Q: The target is a DUF6314 domain-containing protein from Actinomycetes, possibly just one domain of it, and the binder is a 79-residue minibinder.

Target sequence: MNTACGHPVCDLPAFLGGWWSLWRVISDPDGTRMGEFDGSGSFRAVDDVLVYEEQGTLRLGDYRGNAFRSLRYHVTGPGRAEVYFDYGGFFHTLDLRSGHCRTHHPCRDDLYQGEFGVADENRWWQRWVVSGPTKNHVLHTVFTRSDRIRVEGES

Starting design: EIPFEVIYDPDDIEDDDEYLSGANLINSKGETLIAALYKNKKTGKVKFFVKTTDPGVSVPRLSGLADLLIAPGAPVKKQ

The two are predicted to dock like this:
Amino acid sequence: MNTACGHPVCDLPAFLGGWWSLWRVISDPDGTRMGEFDGSGSFRAVDDVLVYEEQGTLRLGDYRGNAFRSLRYHVTGPGRAEVYFDYGGFFHTLDLRSGHCRTHHPCRDDLYQGEFGVADENRWWQRWVVSGPTKNHVLHTVFTRSDRIRVEGES
Amino acid sequence: EIPFEVIYDPDDIEDDDEYLSGANLINSKGETLIAALYKNKKTGKVKFFVKTTDPGVSVPRLSGLADLLIAPGAPVKKQ
């Protein structure tokens, strides 16, 4: 049952804005861990767009090092957004009005199935299941609101 | 939608290609695994650079795994 713990969100900028601690697990479909990411992310509002950036330490097998990526969340209404890659391509929709969302991103022969849940005002998670002829991976990310250091907009 | 071009030679990164995202990893032997996404500011072409000095890692397989590192679900253009 996927609906038991959804915390409704009607004001996405108010919910997402600020700093988050991220923990991401990358696994095979059978549950074997392939890697993990431990880092921080931030959402900064610019008009109706939330600029998301994350950076941290990625471990993949015996490899370890730094990783950075960015997305653009275009707010389209209460609890809703369209998410774009940093290069401008459309990624997926997001609707957290019920505190839970299922979405997808079809890409040629691959399918990316996303699930999002909001546990409370300080915690939400994402799960992506990637399936295709040459790839089968699960990404599970937990976002925990972090203590704010200095506000990025001051610099 | 703009397809990615997967590149393996750093000389294929042109002056107008702007860095967007990436990962720079190293293992216990000092071997490196680099994945980076670039977008040309004049043409809009997107390039996904993958490089490794690990002789045991297949470069084509790394391009599939790099989708998970930088841009999950982004299309990759076949050559």

How does this design sit on the target?

A: Every complex here is a computed model, and every binding outcome is a prediction drawn from such models, not a measurement. The binder's second strand pairs with a target strand, its Gly22, Asn24 and Ile26 forming backbone hydrogen bonds with target Phe68, Asn66 and Arg64. Binder Leu25, Asn27, Leu33 and Asp54 gather around target Tyr63, while binder Phe4, Leu20, Leu37, Lys39 and Val46 meet target Tyr87. On the binder's helix, Asp67 forms a salt bridge with target Lys135, and Leu68 rests against target Ile26, His137 and Leu139.

Each mutant is built on and compared with the reference, the best design so far, beginning with this one.

Q: What does L20K do in the second strand?

A: It is predicted to be neutral, so the reference stands. Leucine lies against target Asp86 and Tyr87, whereas lysine keeps only Asp86. A positive charge beside that acid brings no evident net gain.

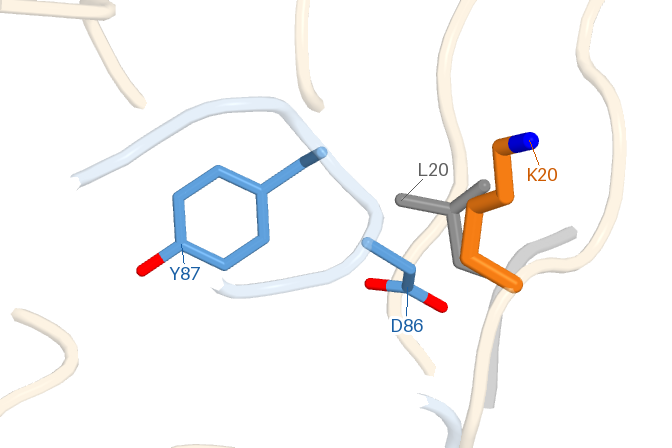
L20K beside target Asp86 and Tyr87, with the old side chain in gray, the new one in orange and target residues in blue. Each close-up shows one of several predicted models, with close polar atoms joined by dashes; the discussion ignores those that don't recur across predictions.

Q: And Y19L, next door?

A: This change is predicted to be beneficial, and the mutant becomes the reference. Tyrosine only grazes target Phe68, but leucine packs against it. The smaller, nonpolar side chain may fit more easily beside that ring.

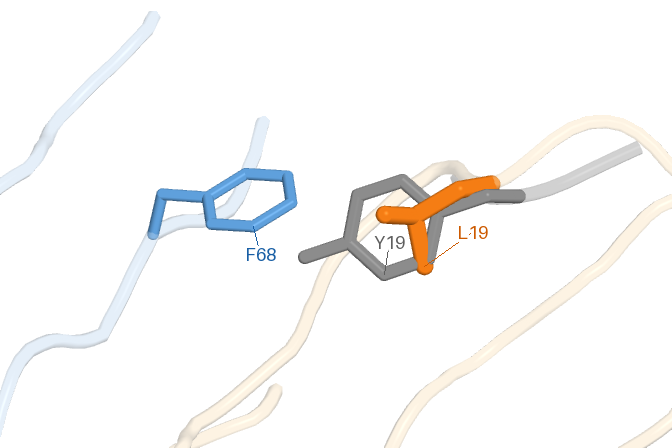
Y19L with target Phe68.

Q: What about S28E in a loop together with L68Y in the helix?

A: The pair is predicted to be neutral and is not kept. Binder Ser28 hydrogen-bonds to target Asp62, which glutamate, a like charge, hardly contacts. Binder Leu68 touches target Leu139 in this reference, while tyrosine meets Ile26, Leu60 and His137 instead. A loss and a gain may cancel, or neither may matter much.

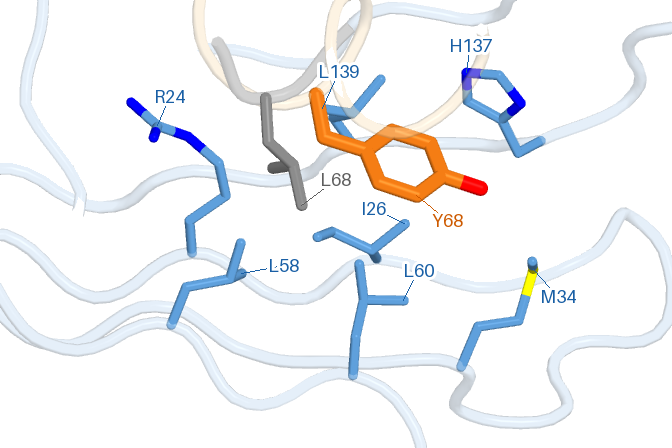
L68Y among target residues including Ile26, Leu60, His137 and Leu139.

Q: How does L20Y fare with the helix change D67W?

A: This mutant is predicted to be deleterious, and both changes are dropped. Binder Tyr20 keeps target Asp86 but loses Tyr87. Binder Asp67 hydrogen-bonds to target Tyr112 and His137 besides pairing with Lys135, whereas tryptophan finds no lasting partner. The binder also shifts, and its Pro72 and Gly73 leave target Tyr112. Since L20K loses the same Tyr87 contact without penalty, the missing aspartate network is the likelier cause, though D67W is not seen alone.

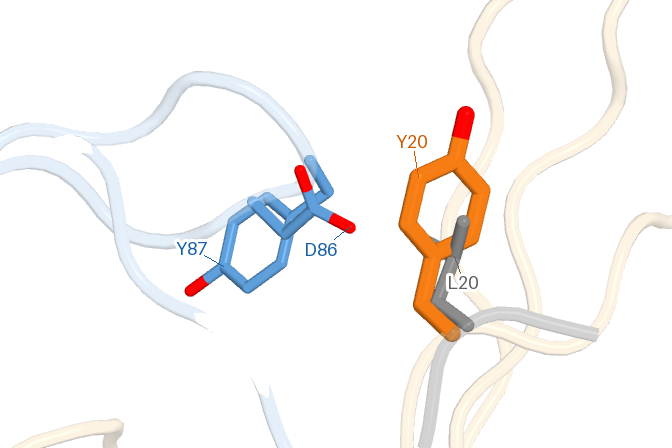
L20Y with target Asp86 and Tyr87.

Q: What happens with N24H and P72V?

A: Together they are predicted to be neutral, leaving the reference unchanged. Binder position 24 bonds to target Asn66 through the strand backbone, which histidine also supplies. In the loop after the helix, valine gives up proline's packing against target Phe85 and Tyr112 and only brushes the latter, at no apparent net cost.

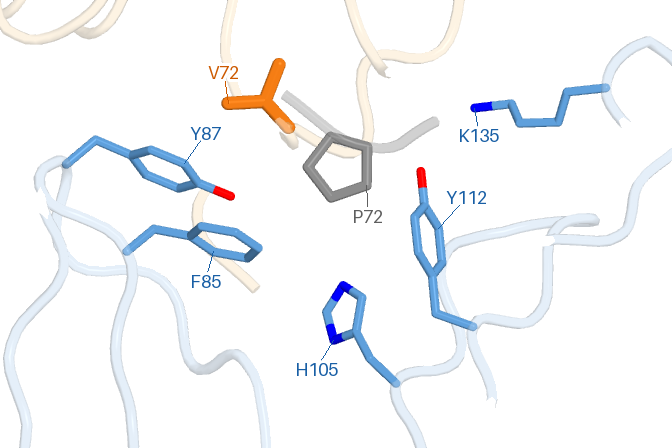
P72V near target Phe85, His105 and Tyr112.

Q: And P3K, near the binder's N-terminus?

A: It is predicted to be neutral and is not retained. Neither proline nor lysine holds a steady contact with the target from this loop.

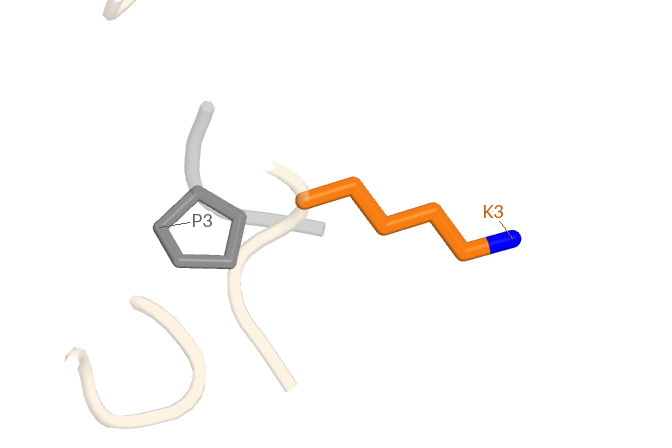
P3K, with the old binder overlaid on the new pose and no target residue near enough to draw.

Q: What comes of combining R61Y and A74E?

A: The combination is predicted to be neutral, so the reference stays. On the helix, tyrosine loses arginine's contact with target Leu60. Binder Ala74, in a loop, has no stable partner in this reference, and glutamate merely skims target Cys107, Arg108, Asp110 and Lys135. Binder Leu68 also loses target Leu139.

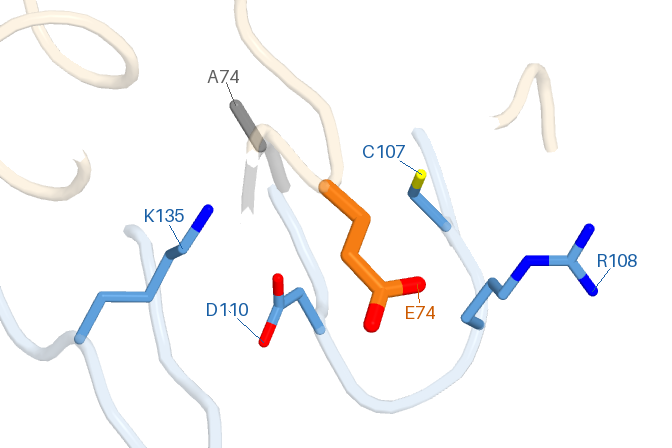
A74E with target Cys107, Arg108, Asp110 and Lys135.

Q: What about R61T alone?

A: Threonine is also predicted to be neutral and is not adopted. It leans on target Leu60 as arginine does, suggesting that this contact needs neither length nor charge.

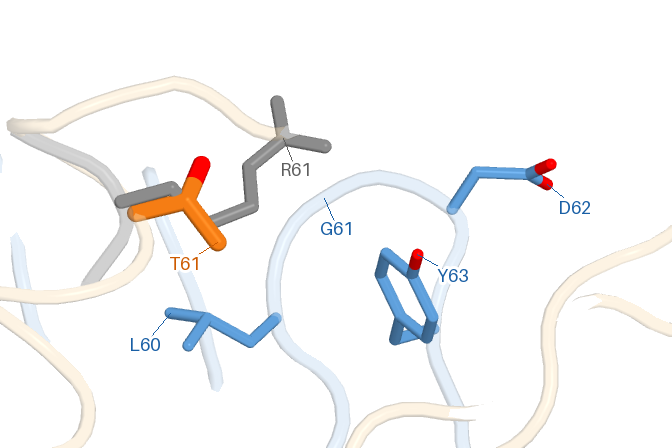
R61T beside target Leu60, Gly61, Asp62 and Tyr63.

Q: How does G64L, a turn further along the helix, compare?

A: G64L is predicted to be beneficial and joins the reference. Glycine scarcely reaches target His137, whereas leucine packs against Ile26, Leu60 and His137. It plausibly fills a largely nonpolar gap, and leucine generally favors a helix more than glycine does. Elsewhere, binder Val59 and Ser63 pick up target Thr134, and binder Glu1 forms a salt bridge with target Arg108.

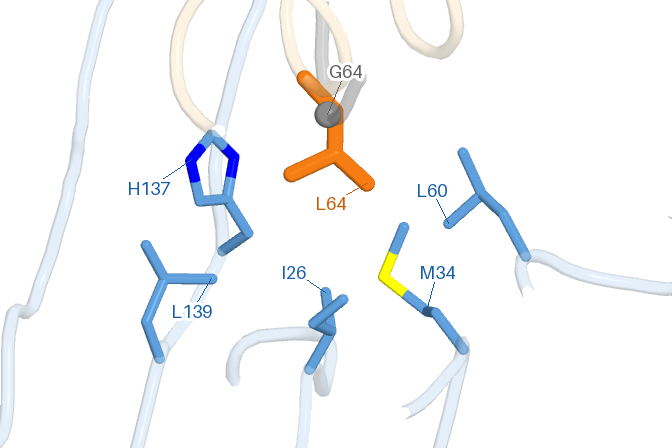
G64L among target Ile26, Met34, Leu60, His137 and Leu139.

Q: And F4I with T32K?

A: The two together are predicted to be beneficial, and both are carried forward. Binder Phe4, in the N-terminal loop, only grazes target Tyr87 in the reference, while isoleucine settles against it. In the third strand, threonine and lysine alike make marginal contact with target Tyr63. Binder Ile2 also gains target Gly88, and binder Ser63 and the Leu68 backbone gain hydrogen bonds to target Lys135 and Arg69, respectively. Closer packing around target Tyr87 may contribute, but neither change can be credited separately.

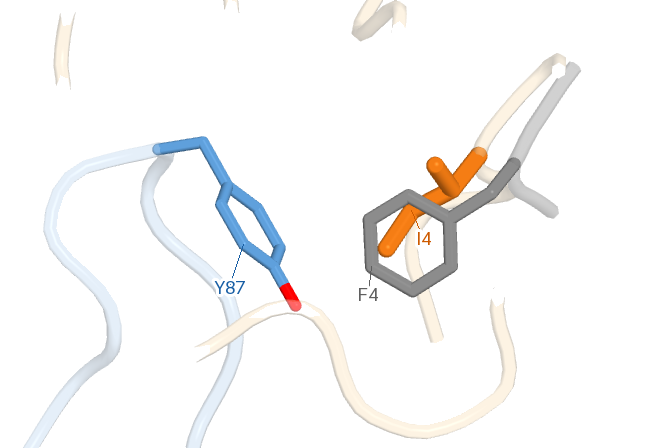
F4I with target Tyr87.

Q: What does L64E do?

A: It is predicted to be deleterious, so leucine stays. Glutamate still reaches target Ile26 and His137 but loses Leu60. Binder Ser63 also loses its hydrogen bond to target Lys135, although backbone bonds appear elsewhere. Placing a charge on this mostly nonpolar patch is probably costly, consistent with leucine's predicted advantage over glycine coming from hydrophobic packing.

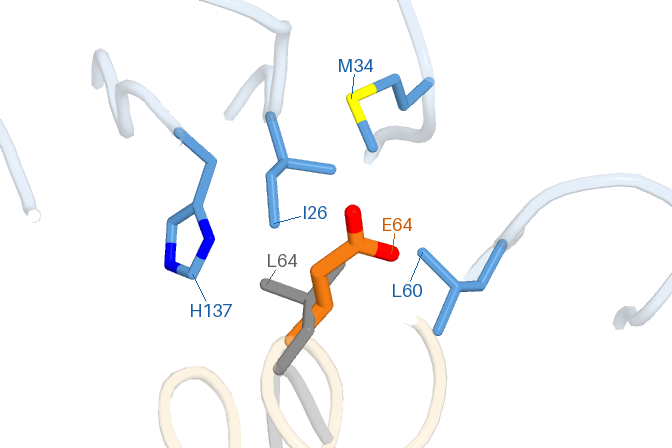
L64E with target Ile26, Met34, Leu60 and His137.

Q: How about N24S in the pairing strand?

A: Serine is predicted to be neutral, and the reference holds. The backbone hydrogen bond with target Asn66 persists with asparagine, histidine and serine, so the side chain seems secondary here.

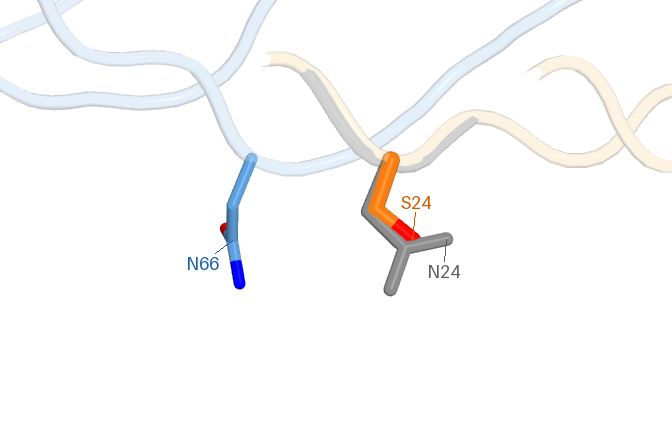
N24S with target Asn66.

Q: And N27V, at the end of that strand?

A: This mutant is predicted to be strongly deleterious and is set aside. Valine still sits against target Asp62 and Tyr63, but its side chain cannot make asparagine's hydrogen bond to Tyr63. Binder Ser28 loses its bond to target Asp62, and binder Val59 leaves target Thr134. The amide may hold this end of the strand in place in a way that packing alone cannot.

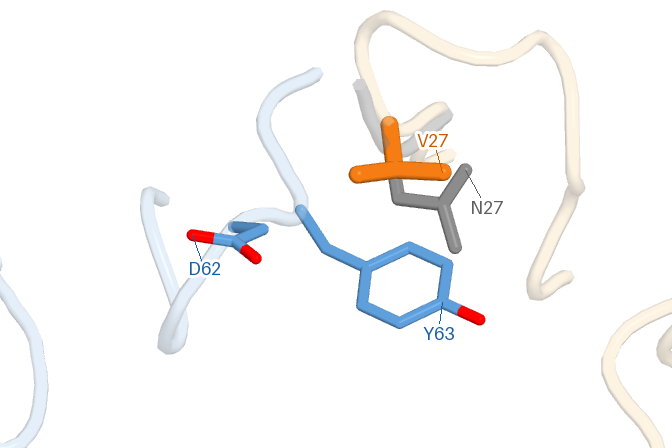
N27V with target Asp62 and Tyr63.

Q: What about L33W in the third strand with S63E in the helix?

A: The pair is predicted to be deleterious, and neither change is kept. Tryptophan retains leucine's contact with target Tyr63 and adds Leu60. Glutamate trades serine's hydrogen bond with target Lys135 for one with Thr134, while still touching the lysine. Binder Arg61 and Leu64 lose target Leu60 as binder Leu68 gains it. The bulky ring may crowd the helix, but the two effects cannot be separated.

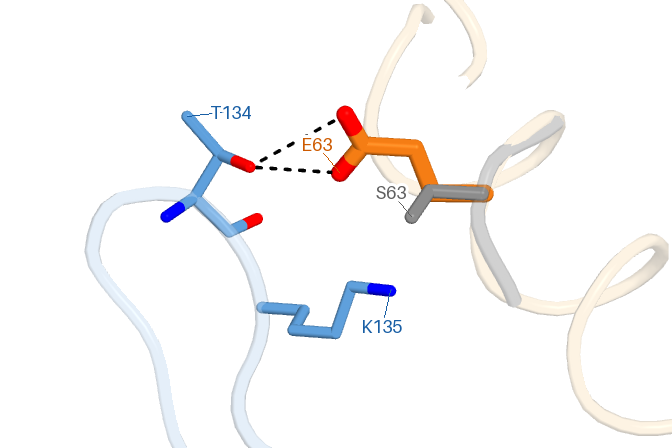
S63E with target Thr134 and Lys135.

Q: How does I70N fare, just past the helix?

A: It is predicted to be beneficial and enters the reference. Isoleucine packs against target Arg69, Leu71 and Phe85. Asparagine keeps Arg69 and Phe85, adds hydrogen bonds to target Arg69 and the Ser70 backbone, and bonds through its own backbone to target Tyr87. Satisfying these polar groups appears to outweigh the hydrogen bonds lost at binder Ser63, Leu68 and Gly73.

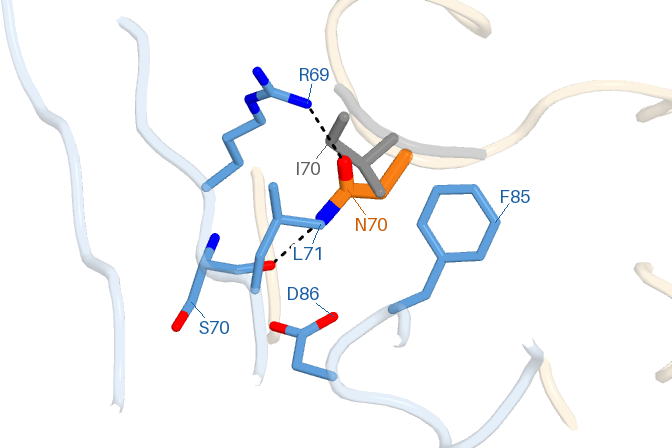
I70N among target Arg69, Ser70, Leu71, Phe85 and Asp86.

Q: What does R61I do?

A: This change is predicted to be neutral, so arginine remains. Isoleucine only brushes target Met34 and Leu60, where arginine rests on Leu60. Binder Leu65 picks up that target leucine, which may compensate.

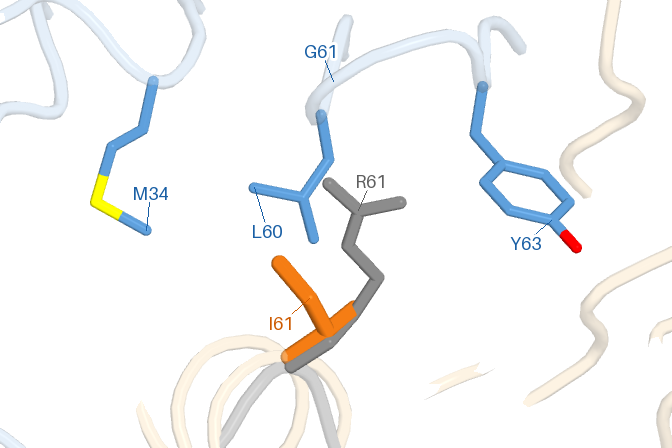
R61I near target Met34, Leu60, Gly61 and Tyr63.

Q: And L69I, at the end of the helix?

A: The swap is predicted to be neutral and is not carried forward. Leucine lightly touches target Phe68, and isoleucine is similarly peripheral to Phe68 and Arg69. The backbone bond from binder Asn70 to target Tyr87 disappears without evident penalty.

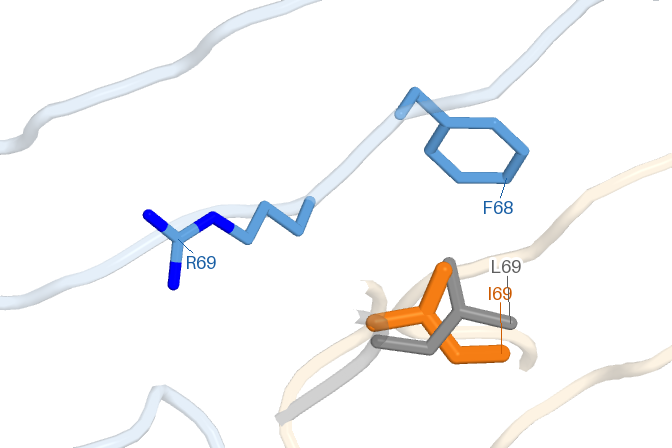
L69I with target Phe68 and Arg69.

Q: Which design ranks best overall?

A: The one carrying F4I, Y19L, T32K, G64L and I70N. Together these changes are predicted to be strongly beneficial relative to the start, and the interface is modeled with confidence.

Final design: EIPIEVIYDPDDIEDDDELLSGANLINSKGEKLIAALYKNKKTGKVKFFVKTTDPGVSVPRLSLLADLLNAPGAPVKKQ

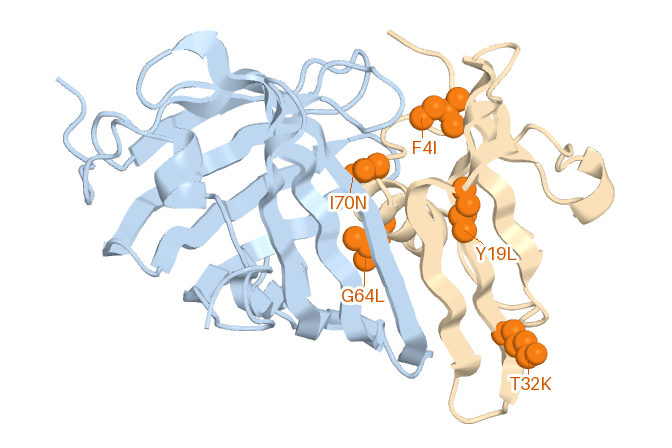
The whole final complex, with the target in pale blue, the binder in pale orange and side chains that differ from the start as orange spheres.

Q: What does this target want from a binder?

A: The predictions favor a strand that pairs through the backbone of binder positions 22, 24 and 26, flanked by aliphatic side chains. Leucine suits position 19 against target Phe68, and position 64 against target Ile26, Leu60 and His137. Binder Ile4, near target Tyr87, and Lys32 are supported only as a pair.

They also favor compact polar side chains where the target offers hydrogen bonds: binder Asn27 for target Tyr63, binder Asn70 for target Arg69 and Ser70, and probably binder Asp67 for target Tyr112, Lys135 and His137. Binder positions 3, 24, 61 and 69 tolerate the changes tried.

The predictions argue against valine at binder position 27 and against glycine or glutamate at 64. Less certainly, because each comes with a second change, they disfavor tryptophan at 33 or 67.